User: How does a nanobody grip a site where greasy side chains lie among charged ones? It has to cover the first kind without stranding the second away from water. My target is a bacterial cysteine methyltransferase.

Target sequence: MKTEHHSTLHQRIFDLVEAIPAGKVATYGQIGAIVGGCSGRIVGFALASLRYTEDRQVPWQRVINRQGKISLTGPDAALQRALLEDEGVRFDTEGVIDLAEFGWKT

Starting nanobody: QVQLVETGGGLVQPGGSLRLSCTASGFRVSKKIMTWYRQAPGKQRELVAVINNKDNKTNYTDSVRGRFTISRDNTKNMVYLQMNSLKPEDTAVYYCNVGFSDSWGQGTQVTVSS

Predicted complex (target, then binder):
Amino acid sequence: MKTEHHSTLHQRIFDLVEAIPAGKVATYGQIGAIVGGCSGRIVGFALASLRYTEDRQVPWQRVINRQGKISLTGPDAALQRALLEDEGVRFDTEGVIDLAEFGWKT
Amino acid sequence: QVQLVETGGGLVQPGGSLRLSCTASGFRVSKKIMTWYRQAPGKQRELVAVINNKDNKTNYTDSVRGRFTISRDNTKNMVYLQMNSLKPEDTAVYYCNVGFSDSWGQGTQVTVSS
């Protein structure tokens, strides 16, 4: 039985992120606007919490900032880039993803 | 609970080879993205290799591409890192991990020195 969910805010964020197709990306703000009632910052906090759970495989790598860049740093950023490249997403020389080509159109 | 045990490190000369092993428990490696990282003294941990669970695609950091190969054995629930043409700059403690997780093993030391 699910806890209090009735789709808690985090669970709604995760459900939406799971709907992003492989090879496409969405921004934190886009996810927050579609879920409703939350900012891109709250989306970021929800996705960061995935470090502490092994039960659910959310494609967190598909969420980036509004400049088309990865917001994470260090080895987490390297992992996000590697996973996106494996899905066919391309980065330019400044580390920017072309949102016109790779942005998720809902 | 996820546990990861890395073995196979050691001292090798430049140009040598080692194969690292990662024994996983608490989950099936076939169902998860698996990774190798390394950390040299005084440096941040860096990604070395990743193998995807859905299509077995692999990716590598540029400094090891062509020299290192990540693979897994789903029957034994293990992940491997074959390291060829080793260089002194590969000296580090090597860790495997499952996707985006803070559950780390103790790692295995690789030292490449003449």

Advisor: Every structure and outcome here is a computational prediction, with no assay behind it. Numbering runs sequentially along each chain, and residues are the nanobody's unless I assign them to the target.

At the start, F100 in CDR3 rests against target L50, R51, W60 and D76. Along the target's helix from P75 to D86, Y37, L47, V50 and I33 cover nonpolar residues, while K57 and N59 supply hydrogen bonds. Each variant is compared with the baseline, the best design so far.

User: What do N52Q, K57R and F100L do?

Advisor: They give a better predicted binder, which becomes the baseline. In CDR2, the longer Q52 reaches target D86 with a hydrogen bond, and R57 forms a salt bridge with that residue, whose backbone K57 bonds to. L100 gives up target L50 but keeps the other three partners and adds a backbone hydrogen bond to target R51. Better pairing with the acid and an easier fit for leucine may both contribute.

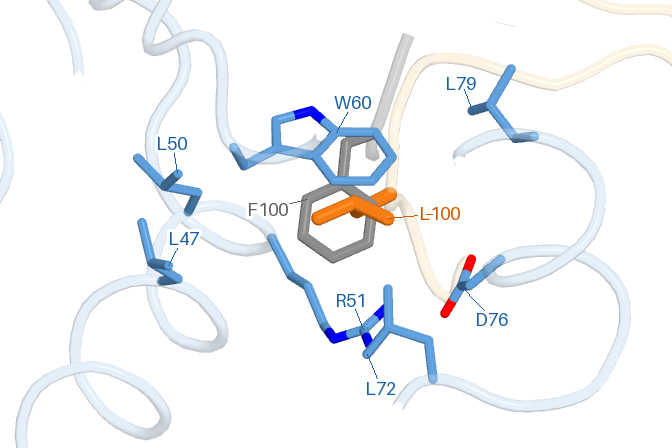
F100L, with the old side chain gray, the new one orange, and target residues including R51, W60 and D76 blue. These views use one predicted model apiece and draw its polar contacts as dashes; the text counts only contacts that most of the models share.

User: What about K32A, R57D and L100F?

Advisor: This variant is a far poorer predicted binder, with no reliable pose. It removes K32, which lies against target E54, and replaces the salt-bridging R57 with an acid. Repulsion from target D86 is plausible, but cannot be separated from the other changes.

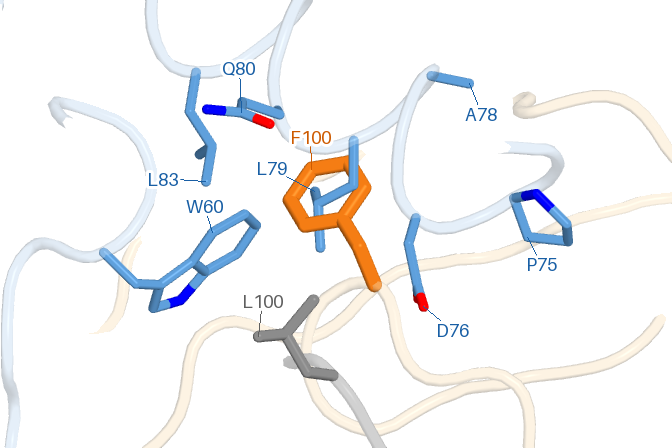
L100F, with the variant laid onto the earlier design's pose, beside target W60, D76 and L79.

User: And R57L, G99I and L100W?

Advisor: Predicted binding is much poorer, and the nanobody finds no convincing placement. Leucine cannot form the salt bridge to target D86, and two enlarged CDR3 residues may crowd the surface around target W60 and L79.

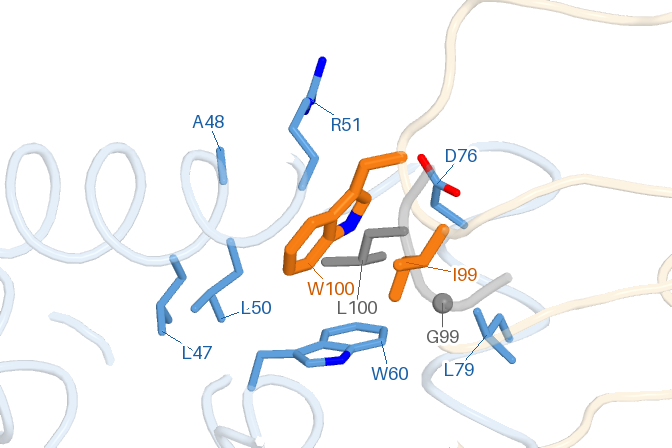
L100W and G99I near target R51, W60, D76 and L79.

User: How do G26A, L100F and D102Q fare?

Advisor: The result is a far poorer predicted binder. F100 adds contact with target L72 but lacks leucine's backbone hydrogen bond to target R51. Q102 trades a salt bridge with that arginine for a backbone bond, and A26 loses a faint touch on target E54. The R57 salt bridge also disappears, so weaker charge pairing may be part of the cost.

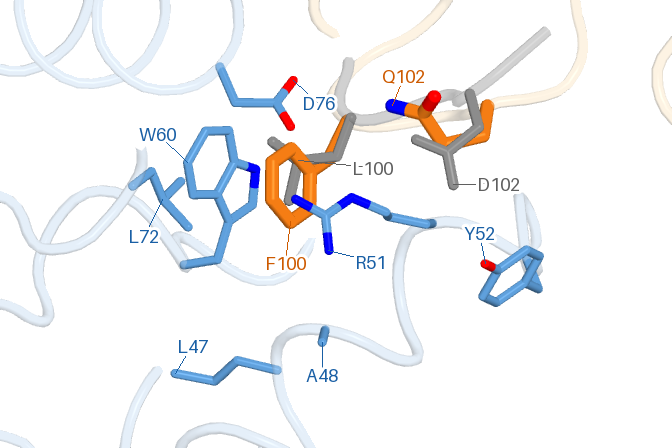
L100F and D102Q with target R51, W60, L72 and D76.

User: Suppose the changes are G99D, L100M and D102N.

Advisor: That too is a much poorer predicted binder. M100 keeps the backbone bond to target R51 but nestles only against target W60, and neutral N102 loses the salt bridge. D99, like the glycine, only grazes target L79, placing a charge by a nonpolar residue with no evident partner.

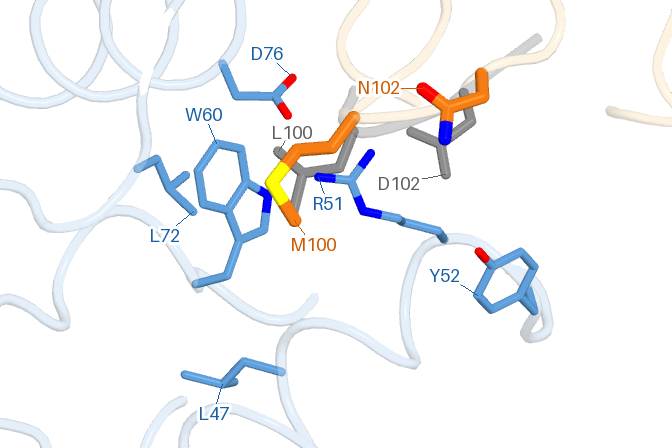
L100M and D102N beside target R51, W60 and D76.

User: What happens with G26Y, K31V and G99D?

Advisor: Predicted binding is far poorer, and no dependable pose emerges. In the baseline, G26 skims target E54 and K31 makes a backbone hydrogen bond to target Q57. Both variants with D99 fare badly, which casts suspicion on that acid without isolating it.

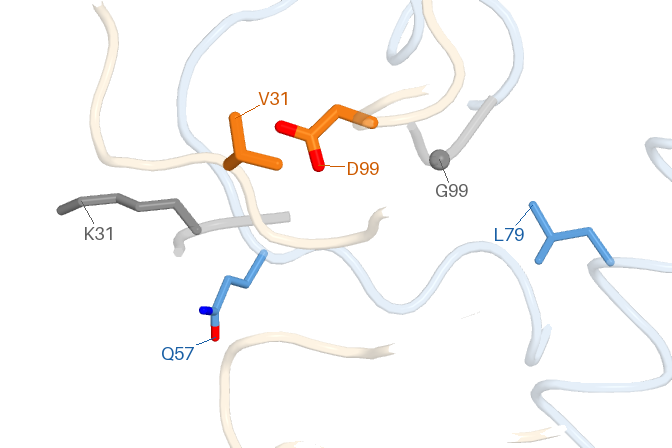
K31V and G99D with target Q57 and L79.

User: How about K32R, K54P and G99A?

Advisor: This is a better predicted binder, and all three changes enter the baseline. R32 lies against target E54 as the lysine does. P54 brushes target Q57, where K54 has no stable contact, and the methyl of A99 extends a light touch on target L79 to target W60 and D76. L100 gains a backbone hydrogen bond to target D76, while D102 loses its salt bridge. Proline and alanine restrict the backbone and may steady their loops, though the contacts alone do not settle the cause.

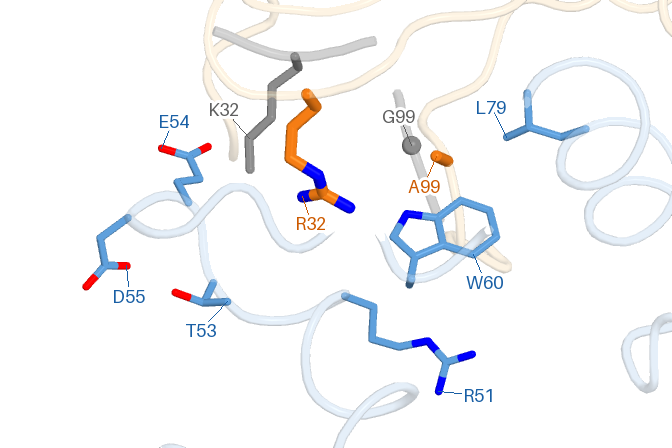
K32R and G99A near target E54, W60 and L79.

User: What follows from R32S, R57L and T58N?

Advisor: A far poorer predicted binder, without a trustworthy pose. T58 has no lasting contact to lose, so the likelier cause is removing the arginines that face target E54 and D86.

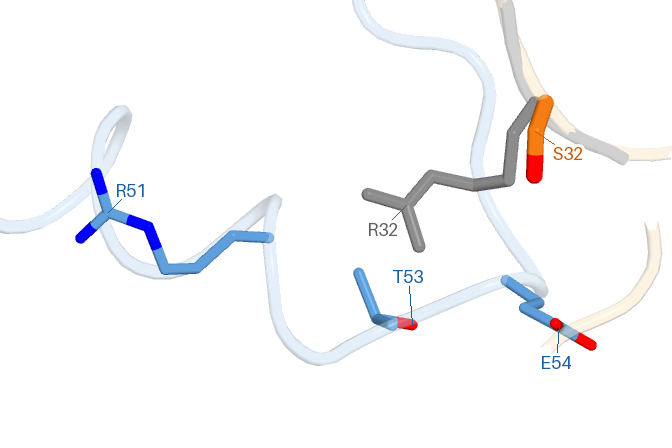
R32S, with the variant laid onto the earlier design's pose, near target R51, T53 and E54.

User: And R28T, K31N and P54A?

Advisor: It is an about equally good predicted binder, so the baseline stays. T28 loses a salt bridge and a backbone hydrogen bond to target E54, N31 leaves that glutamate to graze target Q57, and A54 makes no consistent contact. L100's bond to target D76 goes too. These interactions appear dispensable, perhaps because water readily replaces them.

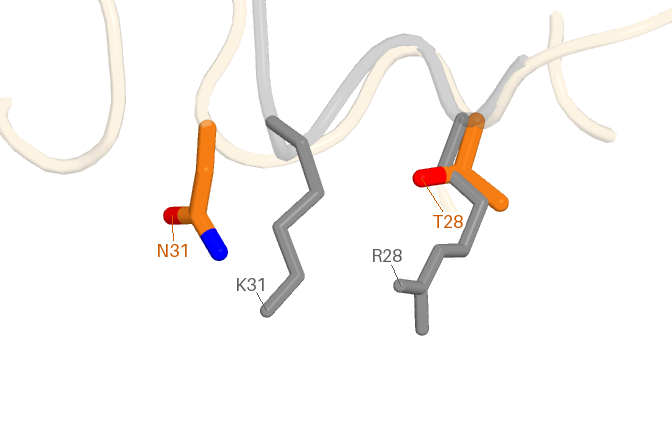
K31N and R28T, with the old binder laid onto the new pose and no target residue close enough to draw.

User: What do R32Q, V50M and L100H do?

Advisor: They make a poorer predicted binder. Q32 moves from target E54 to target Y52, and M50 shifts from target L79 to target A82 and L83. H100 hydrogen-bonds to target W60 and stays against it, but loses the packing and backbone bonds with target R51 and D76. One new polar bond seems insufficient compensation.

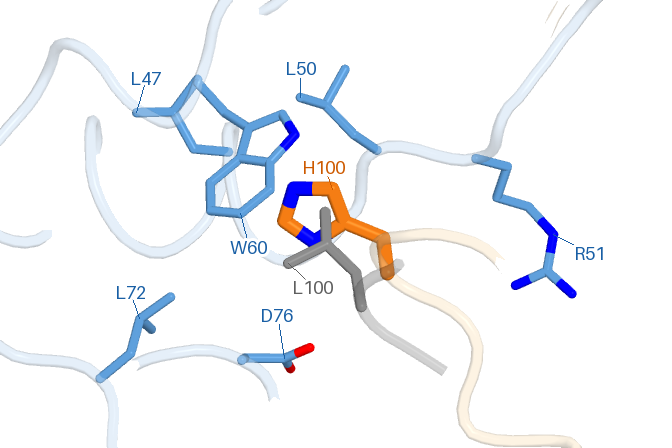
L100H among target R51, W60 and D76.

User: What about I33V, T35H and L100E?

Advisor: The variant is a much poorer predicted binder whose placement is uncertain. In the baseline, I33 and T35 of CDR1 cover target L83 and L79. Shrinking one and enlarging the other could spoil that fit, while E100 would bring negative charge near target D76.

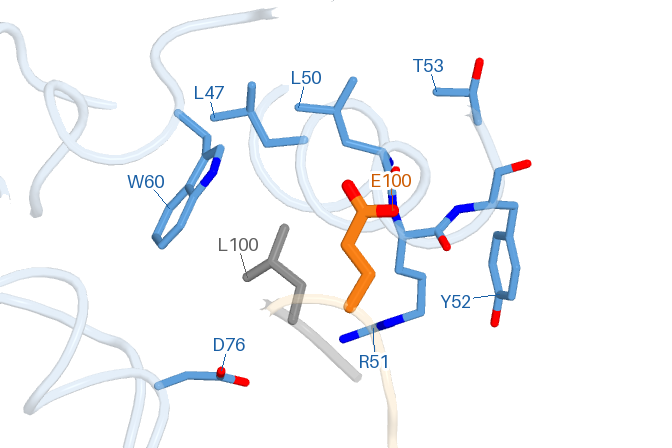
L100E, with the variant laid onto the earlier design's pose, beside target R51, W60 and D76.

User: How do R28S, N53T and L100Y compare?

Advisor: Far poorer in predicted binding. Y100 reaches target L50 but forfeits both backbone hydrogen bonds. T53 loses the hydrogen bond to target Q57, and S28 lets go of target E54. T35, V50 and Q52 also lose packing on the target helix, suggesting that the larger ring may shift the whole nanobody.

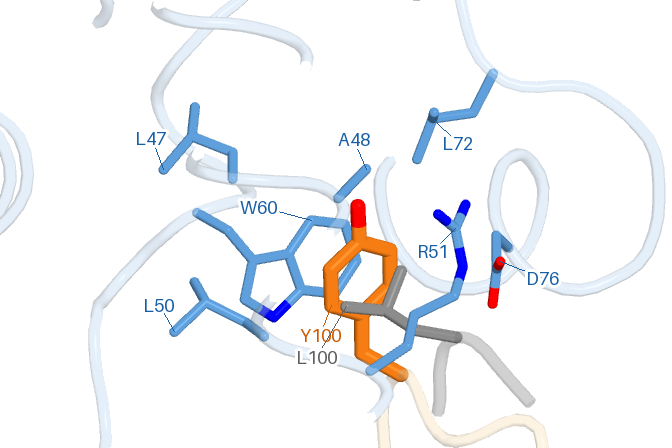
L100Y with target L50, R51, W60 and D76.

User: What comes of F27L, Q52Y and N53G?

Advisor: Here again is a far poorer predicted binder. Position 27 only skims target E54 either way. Y52 still lies on target L83 but loses the hydrogen bond to target D86, and G53 has no side chain to bond with target Q57. With L100 retained, this points toward the CDR2 amides, although altered loop shape could also matter.

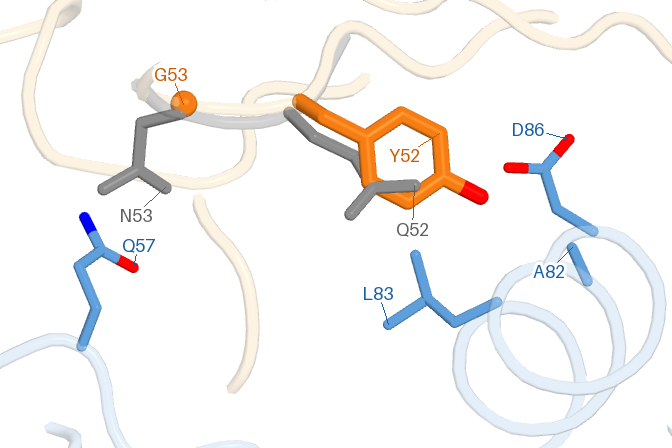
Q52Y and N53G near target Q57, L83 and D86.

User: And K31I, Q52N and L100Y?

Advisor: Together they yield a poorer predicted binder. I31 leaves target E54, and N52, one carbon shorter than glutamine, scarcely reaches target L83 and D86. Y100 adds target L50 and a hydrogen bond to target R51, but lacks leucine's backbone bonds. As in the other Y100 variant, T35 and V50 come off target L79.

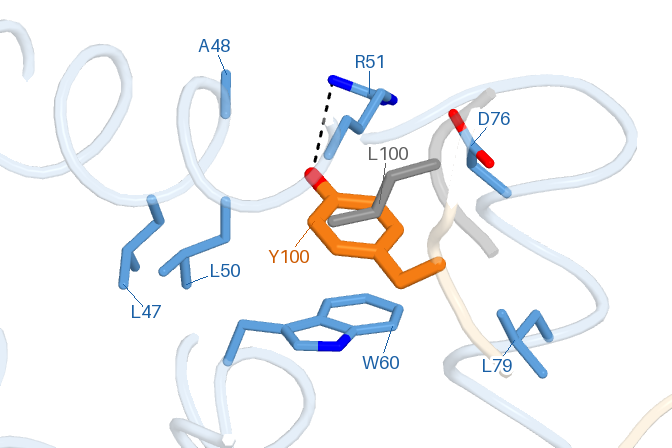
L100Y beside target L50, R51, W60 and L79.

User: What happens with Q52R, N53S and L100F?

Advisor: Predicted binding is poorer. R52 forms salt bridges with target D86 and E87, but also approaches the like charge of target R62. S53 loses the hydrogen bond to target Q57. F100 gains target L72 and keeps the backbone bond to target D76, though not the one to target R51. Extra salt bridges evidently need not improve a design.

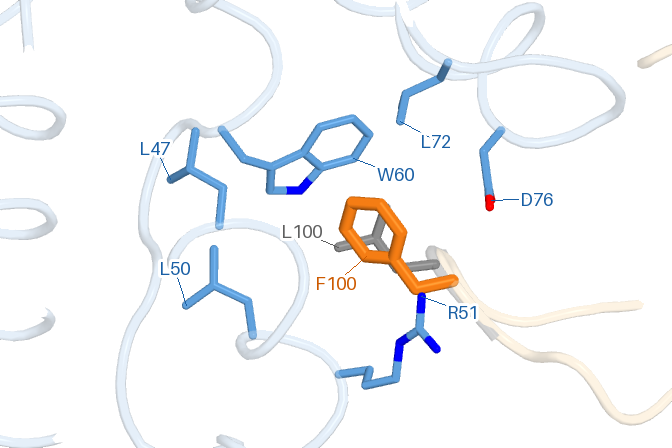
L100F among target R51, W60, L72 and D76.

User: How about F27L, N53D and L100K?

Advisor: That combination is a poorer predicted binder. L27 remains marginal, D53 drops the hydrogen bond to target Q57, and Q52 slips off target L83. K100 keeps target W60 and the backbone bond to target D76 but loses target R51, possibly through repulsion between positive charges.

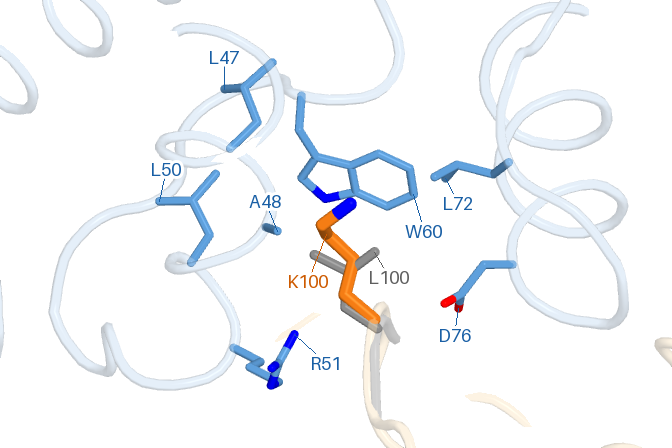
L100K near target R51, W60 and D76.

User: What do I33R, P54D and N59S give?

Advisor: A much poorer predicted binder. R33 stays on target L83 and adds a hydrogen bond to target Q61, S59 turns a faint touch on target D86 into a hydrogen bond, and D54 drifts from target Q57. Q52's packing on target L83 and L100's bond to target D76 are lost. The contacts do not explain so large a drop, though partly burying arginine's charge might.

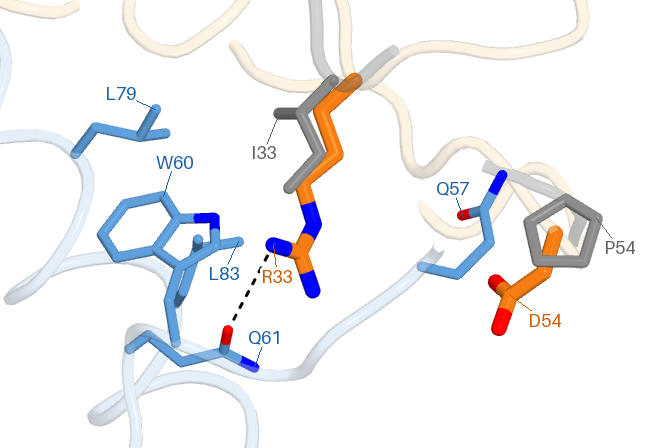
I33R and P54D with target Q57, Q61 and L83.

User: Which design is best overall?

Advisor: The one carrying K32R, N52Q, K54P, K57R, G99A and F100L. It is a better predicted binder than the start, with a confidently modelled interface.

Final nanobody: QVQLVETGGGLVQPGGSLRLSCTASGFRVSKRIMTWYRQAPGKQRELVAVIQNPDNRTNYTDSVRGRFTISRDNTKNMVYLQMNSLKPEDTAVYYCNVALSDSWGQGTQVTVSS

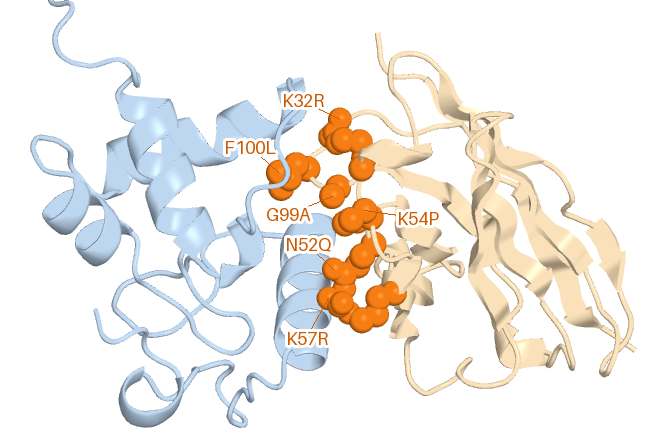
The whole final complex, with the target pale blue, the nanobody pale orange, and side chains that differ from the start as orange spheres.

User: So what does this target want from a binder?

Advisor: The changes always come in groups, so single-position preferences are inferences. The predictions favor leucine at 100, fitted against target R51, W60 and D76 with its backbone hydrogen-bonded, next to a small residue such as A99. In CDR2 they favor R57 and the long amide Q52 facing target D86, with N53 bonding to target Q57. Uncharged I33, T35, Y37, L47, V50 and W104 cover the nonpolar face of the target helix, and a basic residue at 32 suits target E54. Positions 28, 31 and 54 look more tolerant.

The predictions disfavor aromatic or charged residues or methionine at 100, bulk or acid at 99, charge at 33, and losing the arginine at 57 or the amide hydrogen bonds at 52 and 53.